# Swap by swap: a minibinder for a cyanobacterial nucleotidyltransferase

The target is a nucleotidyltransferase from Cyanobacteriota.

Target sequence: MSRDQQSIQDIWNAAQEILSFTAGMDYESLVSDRRTQVAVLYEILIIGEAANRLSPEFRSQRPTVPWKDIIGMRNIVVHQYDQVDTEVVWDVICQDIPELINLIQPLL

Starting binder sequence: SLSSEEAFREALMQFLANNPDLLRDLIELDIERARRMPESRETALDFLEELVDIAKDYDPDYAEEVKSLIKEVEEEAAAQ

The two are predicted to dock like this:
């Protein structure tokens, strides 16, 4: 398995973990579950690192994939006191992660 | 962009350094990932090394325990 293919698999697996961690949750459940919040942020870090490790050639061959947005997904606003912005995290879980899965699935 | 990316990573790692219960939770998560997800094992083990380095400052005996678990996971993977 190439390094680029390993990175694609890492993105896929981290996104699936986020869905697994948050299955059946609503927003209020996430707000009260600090462990899950941090786990999701950690998976977002993994996704961004994996996308950033993709070769320029790999990314240039797939120009319809928004690589900058995938890498930038981790630009979640952290409050000055290191507080998690749970509204932003919830939006990532509900909107961005399913879209990422759809974008990555054909590349597996 | 890259500076934002570095800031996010640094903030998360510093947050974990100040929250040892959460640090332990993520270490356990990466151990389970390395055991159950062969395609992500290398990445999980790489992140574990960083988390272990953080853990050394607060609980060096625990950090050594995690290093032993990492070796065990690598041996299990080699047997498959």
């Amino acid at each position: 398995m190439s390094r680029d293919q390993q990175s694609i698999q890492d993105i896929w697996n981290a996104a699936q973990e986020i869905l697994s961690f948050t299955a059946g949750m609503d927003y209020e459940s996430l707000v009260s579950d600090r462990r899950t919040q941090v786990a999701v942020l950690y998976e977002i870090l993994i996704i961004g690192e994996a996308a950033n490790r993709l070769s320029p050639e790999f990314r240039s061959q797939r120009p319809t994939v928004p690589w900058k947005d995938i890498i930038g997904m981790r630009n979640i606003v952290v409050h000055q006191y290191d507080q998690v912005d749970t509204e932003v995290v919830w939006d990532v879980i509900c909107q961005d992660i399913p879209e990422l899965i759809n974008l990555i699935q054909p590349l597996l | 962009s890259l500076s934002s990316e570095e800031a996010f990573r640094e903030a998360l790692m510093q947050f974990l350094a100040n929250n040892p219960d959460l640090l332990r939770d993520l270490i356990e998560l990466d151990i389970e990932r390395a055991r159950r997800m062969p395609e992500s094992r290398e990445t999980a083990l790489d992140f574990l090394e960083e988390l272990v380095d953080i853990a050394k400052d607060y609980d060096p005996d625990y950090a050594e325990e995690v290093k032993s678990l990492i070796k065990e996971v690598e041996e299990e993977a080699a047997a498959q």

Every structure and binding outcome here is a computer prediction, not a measurement.

## Step 1: p.Leu16Gly and p.Phe47Tyr

In the starting binder, Leu16 in helix 1 only grazes target Val38, while Phe47 in helix 3 rests against target Tyr42, Leu45, Ile46 and Glu49. When introduced together, these swaps are predicted to impair binding severely.

The variant has no reliable placement on the target. Glycine may destabilize helix 1, and the added hydroxyl may suit a largely nonpolar patch poorly, but the effects cannot be separated. The starting design remains the parent sequence, meaning the best so far and the base for the next swap.

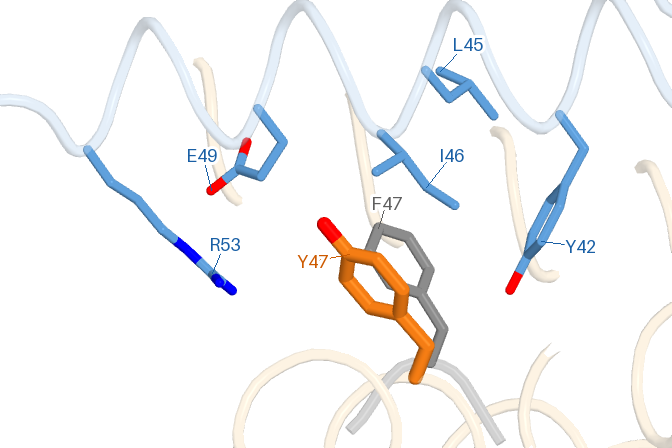
The p.Phe47Tyr swap, with the old side chain in gray, the new one in orange, and target Tyr42, Leu45, Ile46, Glu49 and Arg53 in blue. Throughout, dashed lines are the polar contacts of just the one model drawn; some don't hold up in repeat predictions, and the text doesn't count them.

## Step 2: p.Glu39Thr

Binder Glu39, early in helix 3, touches target Met1 and Gln9. Compared with the parent sequence, p.Glu39Thr produces roughly equivalent predicted binding and is not kept.

Thr39 still touches target Gln9 and hydrogen-bonds to target Asn13, while binder Ser40 loses its own bond to Asn13. Elsewhere, helix 2 gains some packing and binder Leu12 loses some, so the changes may simply cancel.

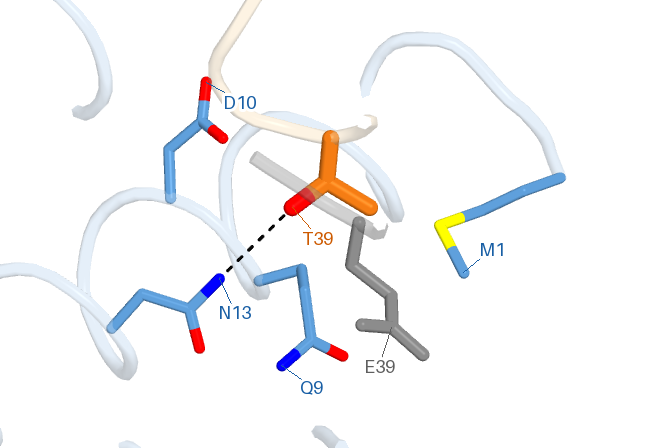
The p.Glu39Thr swap beside target Met1, Gln9, Asp10 and Asn13.

## Step 3: p.Phe47His

This variant changes only binder Phe47, the ring lying against target Tyr42, Leu45, Ile46 and Glu49. It is predicted to be a weaker binder than the parent sequence, so Phe47 stays.

His47 keeps target Ile46 and hydrogen-bonds to Glu49, but gives up Tyr42 and Leu45. Binder Leu51 also loses target Tyr42. The new polar bond apparently does not repay the lost hydrophobic packing.

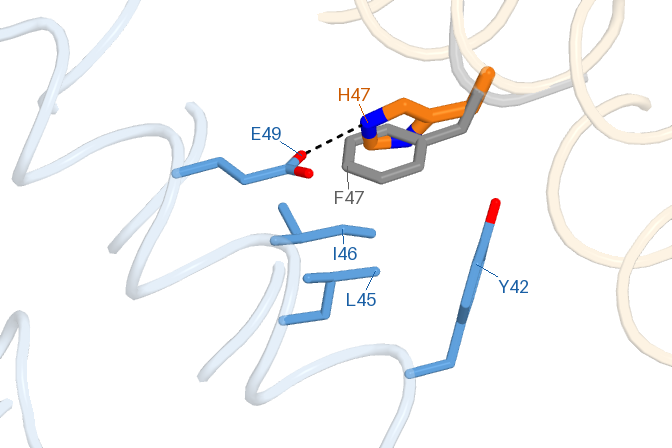
The p.Phe47His swap with target Tyr42, Leu45, Ile46 and Glu49.

## Step 4: p.Leu51Gln

Binder Leu51, a turn further along helix 3, leans on target Tyr42. Introducing glutamine here greatly impairs predicted binding, and the swap is dropped.

No dependable complex emerges, so the new contacts are unknown. Glutamine is close to leucine in size but polar, which suggests that this position needs a greasy side chain, for the interface or for the binder's own fold.

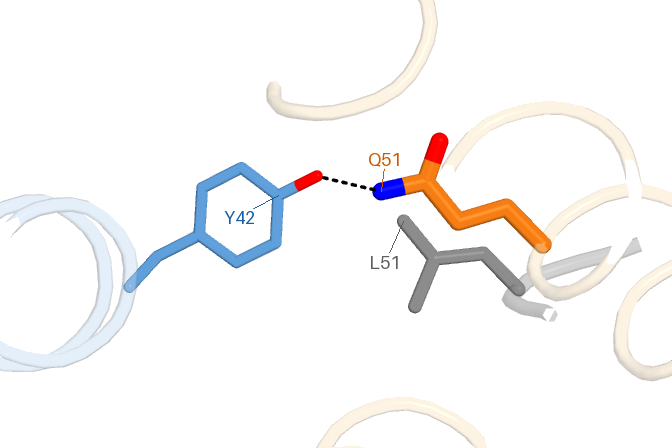
The p.Leu51Gln swap next to target Tyr42.

## Step 5: p.Phe8Leu and p.Leu22Phe

Binder Phe8 in helix 1 contacts target Leu41, Leu45 and Arg74, and binder Leu22 in helix 2 contacts target Arg35 and Val38. Relative to the parent sequence, the pair produces looser predicted binding, and neither swap is kept.

The bound arrangement is uncertain. Leucine may underfill the space at position 8, or phenylalanine may crowd position 22; this step cannot say which.

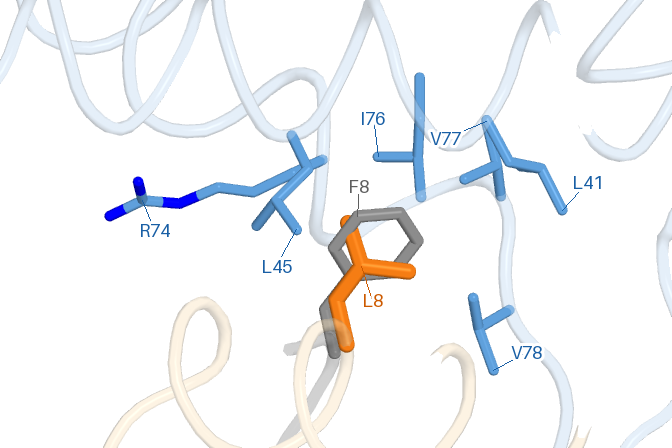
The p.Phe8Leu swap among target residues including Leu41, Leu45, Arg74 and Ile76.

## Step 6: p.Leu51Lys

The next variant puts a charged side chain where binder Leu51 meets target Tyr42. It is computed to be the weaker binder, leaving the parent sequence unchanged.

Again, there is no trustworthy placement to inspect. Lysine and glutamine both carry polar ends that are costly to bury, so both results fit a preference for a nonpolar residue here.

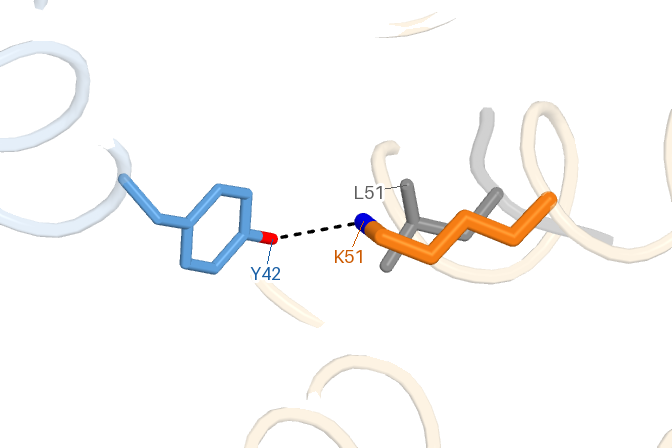
The p.Leu51Lys swap next to target Tyr42.

## Step 7: p.Glu39Ser

This swap shortens binder Glu39, which lies against target Met1 and Gln9. In this binder, it has essentially no effect on predicted binding, and Glu39 is retained.

Ser39 only brushes target Gln6 and Asp10, with scattered packing gains and losses elsewhere. Since threonine is tolerated too, the glutamate's length and charge seem to matter little in this parent sequence.

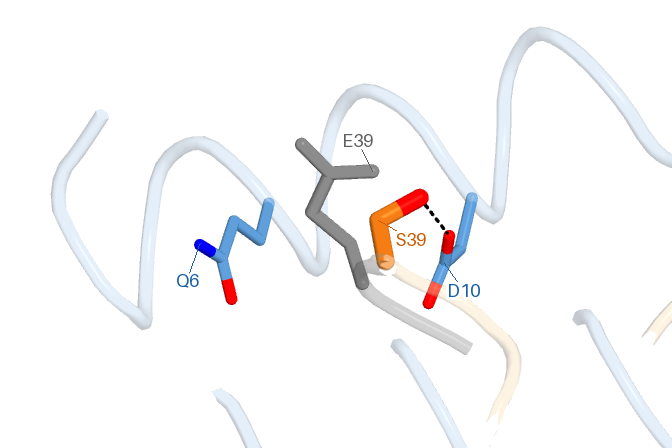
The p.Glu39Ser swap near target Gln6 and Asp10, with the old binder superimposed on the new pose.

## Step 8: p.Ile31Val

Binder Ile31 in helix 2 makes no consistent contact with the target. Trimming it to valine produces looser modelled binding than the parent sequence shows, so Ile31 stays.

Val31 does not engage the target either, but binder Leu12 loses target Leu45 and binder Leu29 loses target Phe21. The effect is probably indirect, perhaps through the way the binder's helices sit against each other.

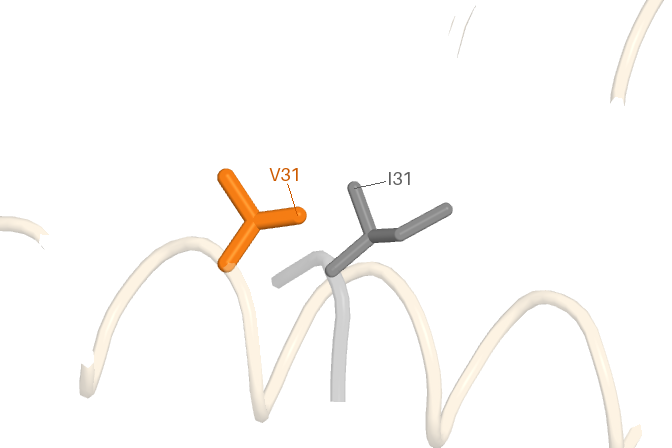
The p.Ile31Val swap, with no target residue near enough to draw.

## Step 9: p.Phe8Trp and p.Arg33Leu

Binder Phe8 sits against target Leu41, Leu45 and Arg74, while binder Arg33 in helix 2 forms a salt bridge with target Glu43. The double variant is predicted to be by far the weaker binder and is discarded.

It cannot be placed with confidence. Leucine cannot form the salt bridge, and tryptophan may be too bulky at position 8, so either swap or both could be responsible.

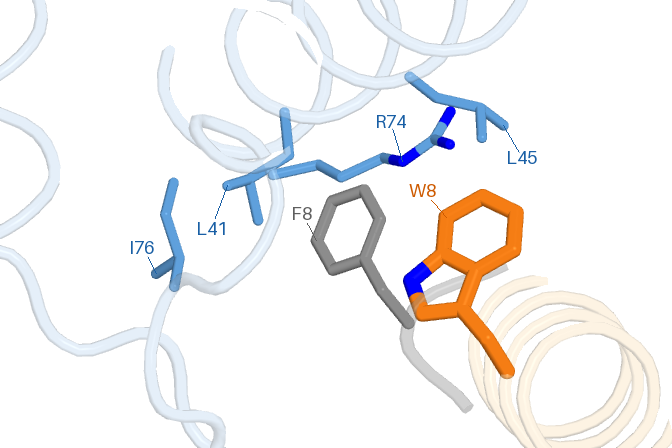
The p.Phe8Trp swap with target Leu41, Leu45, Arg74 and Ile76, the variant being overlaid on the earlier design's pose.

## Step 10: p.Leu22Asp

Binder Leu22 presents a nonpolar side chain to target Arg35 and Val38. When introduced into this binder, p.Leu22Asp improves predicted binding, and the variant becomes the parent sequence.

Asp22 still touches target Val38 and now forms a salt bridge with target Arg34. With Arg34 and Arg35 side by side, this stretch of the target is positively charged, which likely explains why a carboxylate suits it better than leucine.

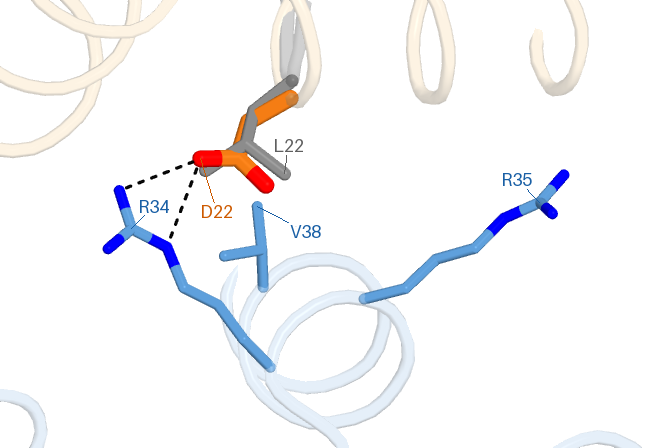
The p.Leu22Asp swap with target Arg34, Arg35 and Val38.

## Step 11: p.Ser4Pro and p.Glu5Val

At the start of helix 1, binder Ser4 just reaches target Asn75, and binder Glu5 lies against target Arg74 in a salt bridge. Compared with the parent sequence, these swaps produce much tighter predicted binding. Both are carried forward along with Asp22.

Val5 nestles against target Gly48, Glu49 and Asn52, while Pro4 has no persistent contact in this model. Glu5 sits close to target Glu49 in the starting design, so valine plausibly removes a repulsion as well as adding packing. Proline, often comfortable in a helix's first turn, may stiffen the backbone. This step alone cannot divide the credit.

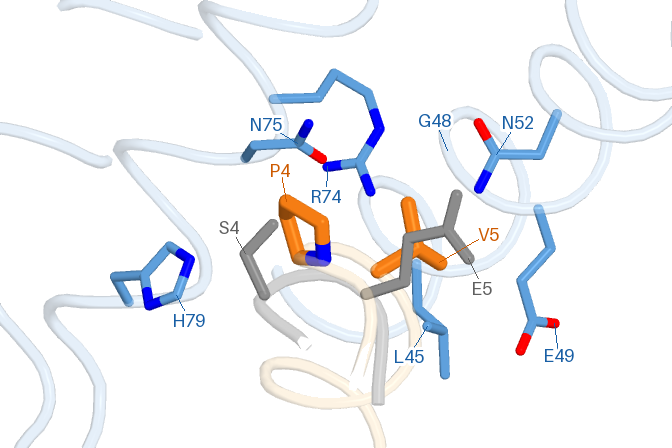
The p.Glu5Val and p.Ser4Pro swaps with target residues including Gly48, Glu49, Asn52, Arg74 and Asn75.

## Step 12: p.Glu39Gly

In the new parent sequence, binder Glu39 hydrogen-bonds to target Asn13 and makes a backbone hydrogen bond to target Gln6. The glycine variant is predicted to be the weaker binder and is set aside.

Gly39 keeps only the backbone bond. Losing Asn13 may contribute, but serine is tolerated in step 7 with hardly any contact, so a likelier cause is that glycine's flexibility loosens the start of helix 3.

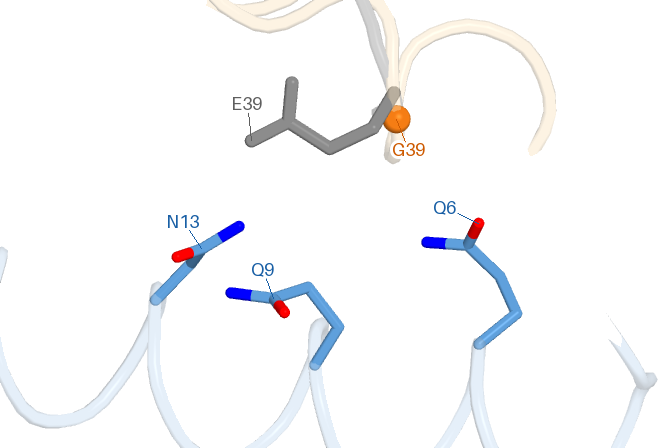
The p.Glu39Gly swap beside target Gln6, Gln9 and Asn13.

## Step 13: p.Leu26Val

Binder Leu26 in helix 2 touches target Val38 and Tyr42. Introducing valine improves computed binding, and Val26 joins the parent sequence.

Val26 contacts only target Tyr42. Meanwhile, binder Leu12 regains target Leu45 and binder Glu39 regains target Gln9, although binder Asp22 loses some packing against target Arg34. The smaller side chain may let the surrounding helices settle better onto the target.

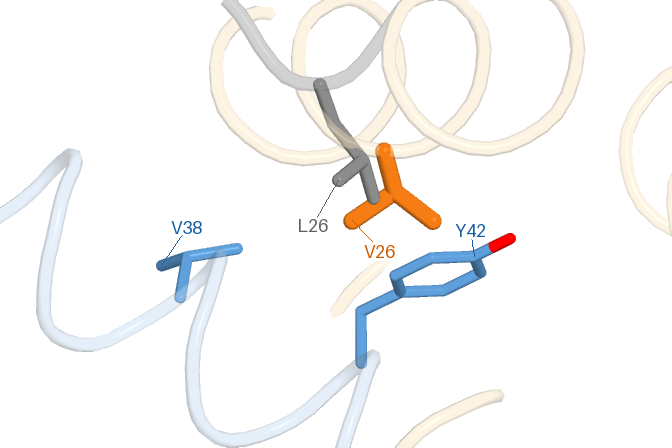
The p.Leu26Val swap with target Val38 and Tyr42.

## Step 14: p.Ala7Lys and p.Leu29Ile

Binder Ala7 in helix 1 has no regular target partner, whereas Leu29 in helix 2 spans target Phe21, Ala39 and Tyr42. Against the parent sequence, the pair produces looser predicted binding and is not adopted.

Lys7 finds no partner either, and Ile29 keeps only target Ala39. Binder Phe8 loses target Met73, though other packing appears elsewhere. Isoleucine branches closer to the backbone and may not match leucine's reach, but the lysine cannot be ruled out.

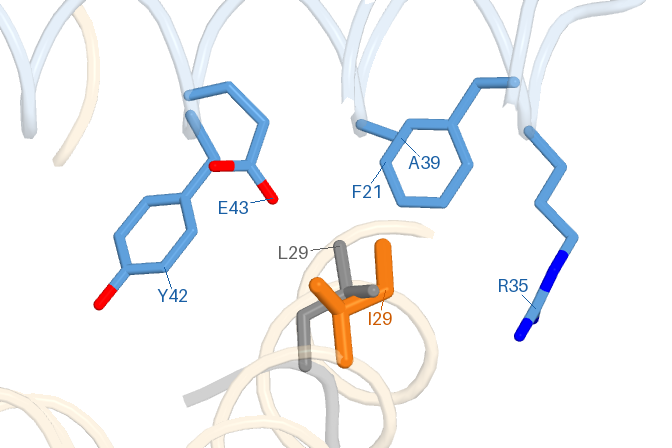
The p.Leu29Ile swap with target Phe21, Arg35, Ala39, Tyr42 and Glu43.

## Step 15: p.Val5Glu

Binder Val5 now contacts target Gly48, Glu49, Asn52 and Met73, and this variant restores the original glutamate while keeping Pro4. It is predicted to be much the weaker binder, so Val5 stays.

Glu5 touches target Glu49, Asn52 and Arg74 and even hydrogen-bonds to the Glu49 backbone, but it brings two negative charges together. Binder Phe8 also loses target Met73. This isolates the value of Val5 and supports repulsion from Glu49 as a reason.

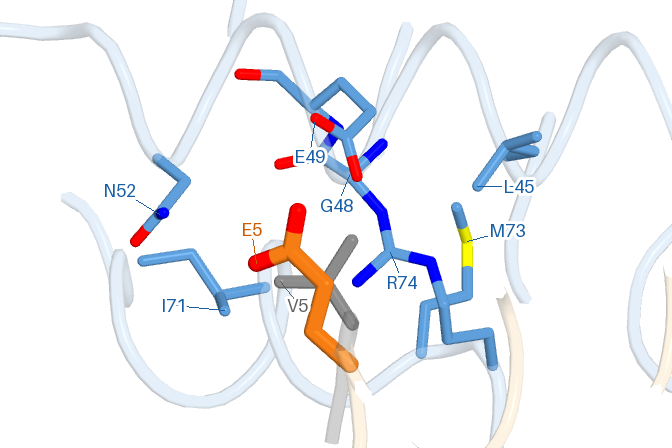
The p.Val5Glu swap among target residues including Gly48, Glu49, Asn52, Met73 and Arg74.

## Step 16: p.Val73Ile

Binder Val73 lies in helix 4 and has no lasting contact with the target. Introducing isoleucine leaves predicted binding about the same, and the parent sequence stands.

Ile73 also stays off the interface. Binder Met37 loses target Glu17 and binder Glu39 loses target Gln9, suggesting that those contacts contribute little.

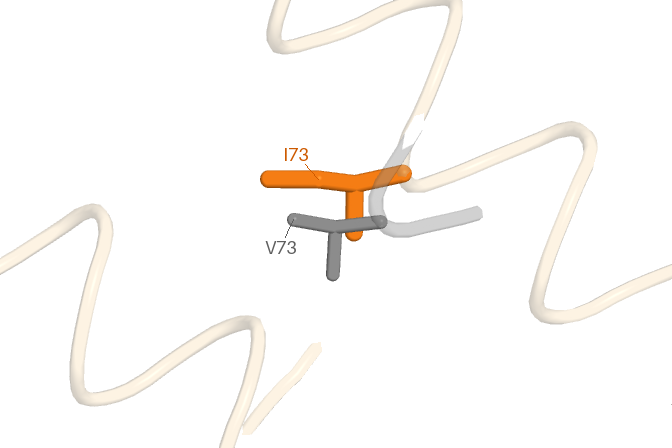
The p.Val73Ile swap, with no target residue within drawing range.

## Step 17: p.Pro4Val

In the current parent sequence, binder Pro4 rests against target Asp69, Met73 and Arg74. By comparison, p.Pro4Val produces looser modelled binding, so Pro4 is retained.

Val4 holds none of those contacts consistently, and binder Phe8 again loses target Met73. Proline's rigid ring probably helps seat the start of helix 1 in a way that valine, though also nonpolar, does not.

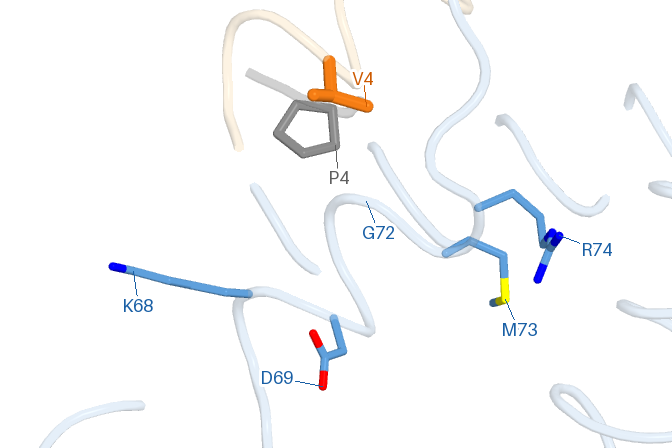
The p.Pro4Val swap with target Lys68, Asp69, Gly72, Met73 and Arg74.

## Step 18: p.Phe8Ile and p.Met37Ser

Binder Phe8 is now surrounded by target Leu41, Ile44, Leu45, Met73 and Ile76, while binder Met37, in a loop, touches target Asn13 and Glu17. The double variant is predicted to be a far weaker binder than the parent sequence and is dropped.

Ile8 reaches only target Leu45, and Ser37 trades its packing for a hydrogen bond to target Asp10. Binder Leu12 shifts from target Leu45 to Tyr42, which binder Val26 loses. An underfilled hydrophobic pocket is a plausible cause, although the loop swap may share the blame.

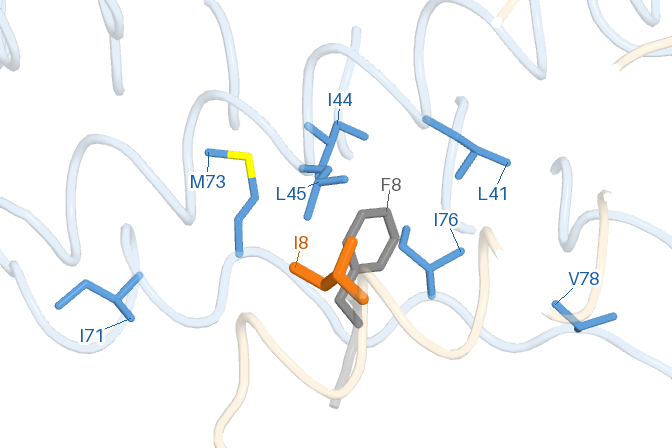
The p.Phe8Ile swap among target residues including Leu41, Ile44, Leu45, Met73 and Ile76.

## Step 19: p.Val5Phe

This swap enlarges binder Val5, the neighbor of target Gly48, Glu49, Asn52 and Met73. When introduced into this binder, it impairs predicted binding and is not kept.

Phe5 retains target Gly48 and Glu49 and reaches Leu45 and Ile71, but gives up Asn52 and Met73. Binder Phe8 loses target Met73 too. The ring may crowd its neighbor, so size seems to matter here as well as charge.

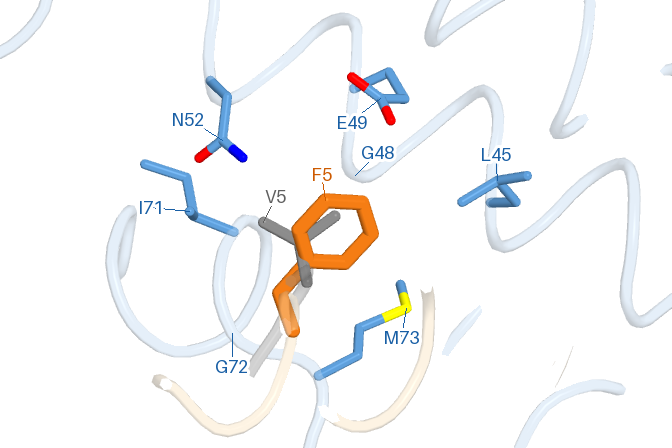
The p.Val5Phe swap among target residues including Leu45, Gly48, Glu49, Asn52, Ile71 and Met73.

## The overall best design

The best design carries p.Ser4Pro, p.Glu5Val, p.Leu22Asp and p.Leu26Val. It is predicted to bind far better than the starting binder, and its interface is modelled with confidence.

Final binder sequence: SLSPVEAFREALMQFLANNPDDLRDVIELDIERARRMPESRETALDFLEELVDIAKDYDPDYAEEVKSLIKEVEEEAAAQ

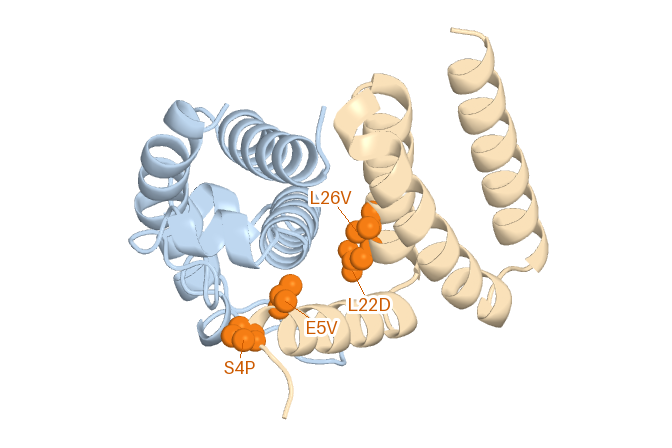
The whole final complex, with the target in pale blue, the binder in pale orange, and side chains that differ from the start as orange spheres.

## What this target wants from a binder

The predictions favor a hydrophobic center built around target Leu41, Tyr42 and Leu45. Binder Phe8 and Leu12 cover the two leucines, while binder Val26, Leu29 and Phe47 gather around Tyr42. Valine is preferred to leucine at binder position 26, and phenylalanine to histidine at 47. Phe8 looks worth keeping, although it is only ever replaced alongside another swap. Its contact with target Met73 disappears in every variant predicted to be weaker from step 14 onward.

At the start of helix 1, the models favor proline at position 4 and a compact, nonpolar valine at 5. Around the center, they favor complementary charges: binder Asp22 and Asp25 pair with target Arg34 and Arg35, and binder Arg9 and Arg33 pair with target Glu49 and Glu43. Of these, only Asp22 is tested by itself.

The predictions argue against an acid or a bulky ring at binder position 5, polar residues at 47 and 51, and glycine at the otherwise tolerant position 39. They also favor leaving binder Ile31 alone, even though it makes no consistent contact with the target.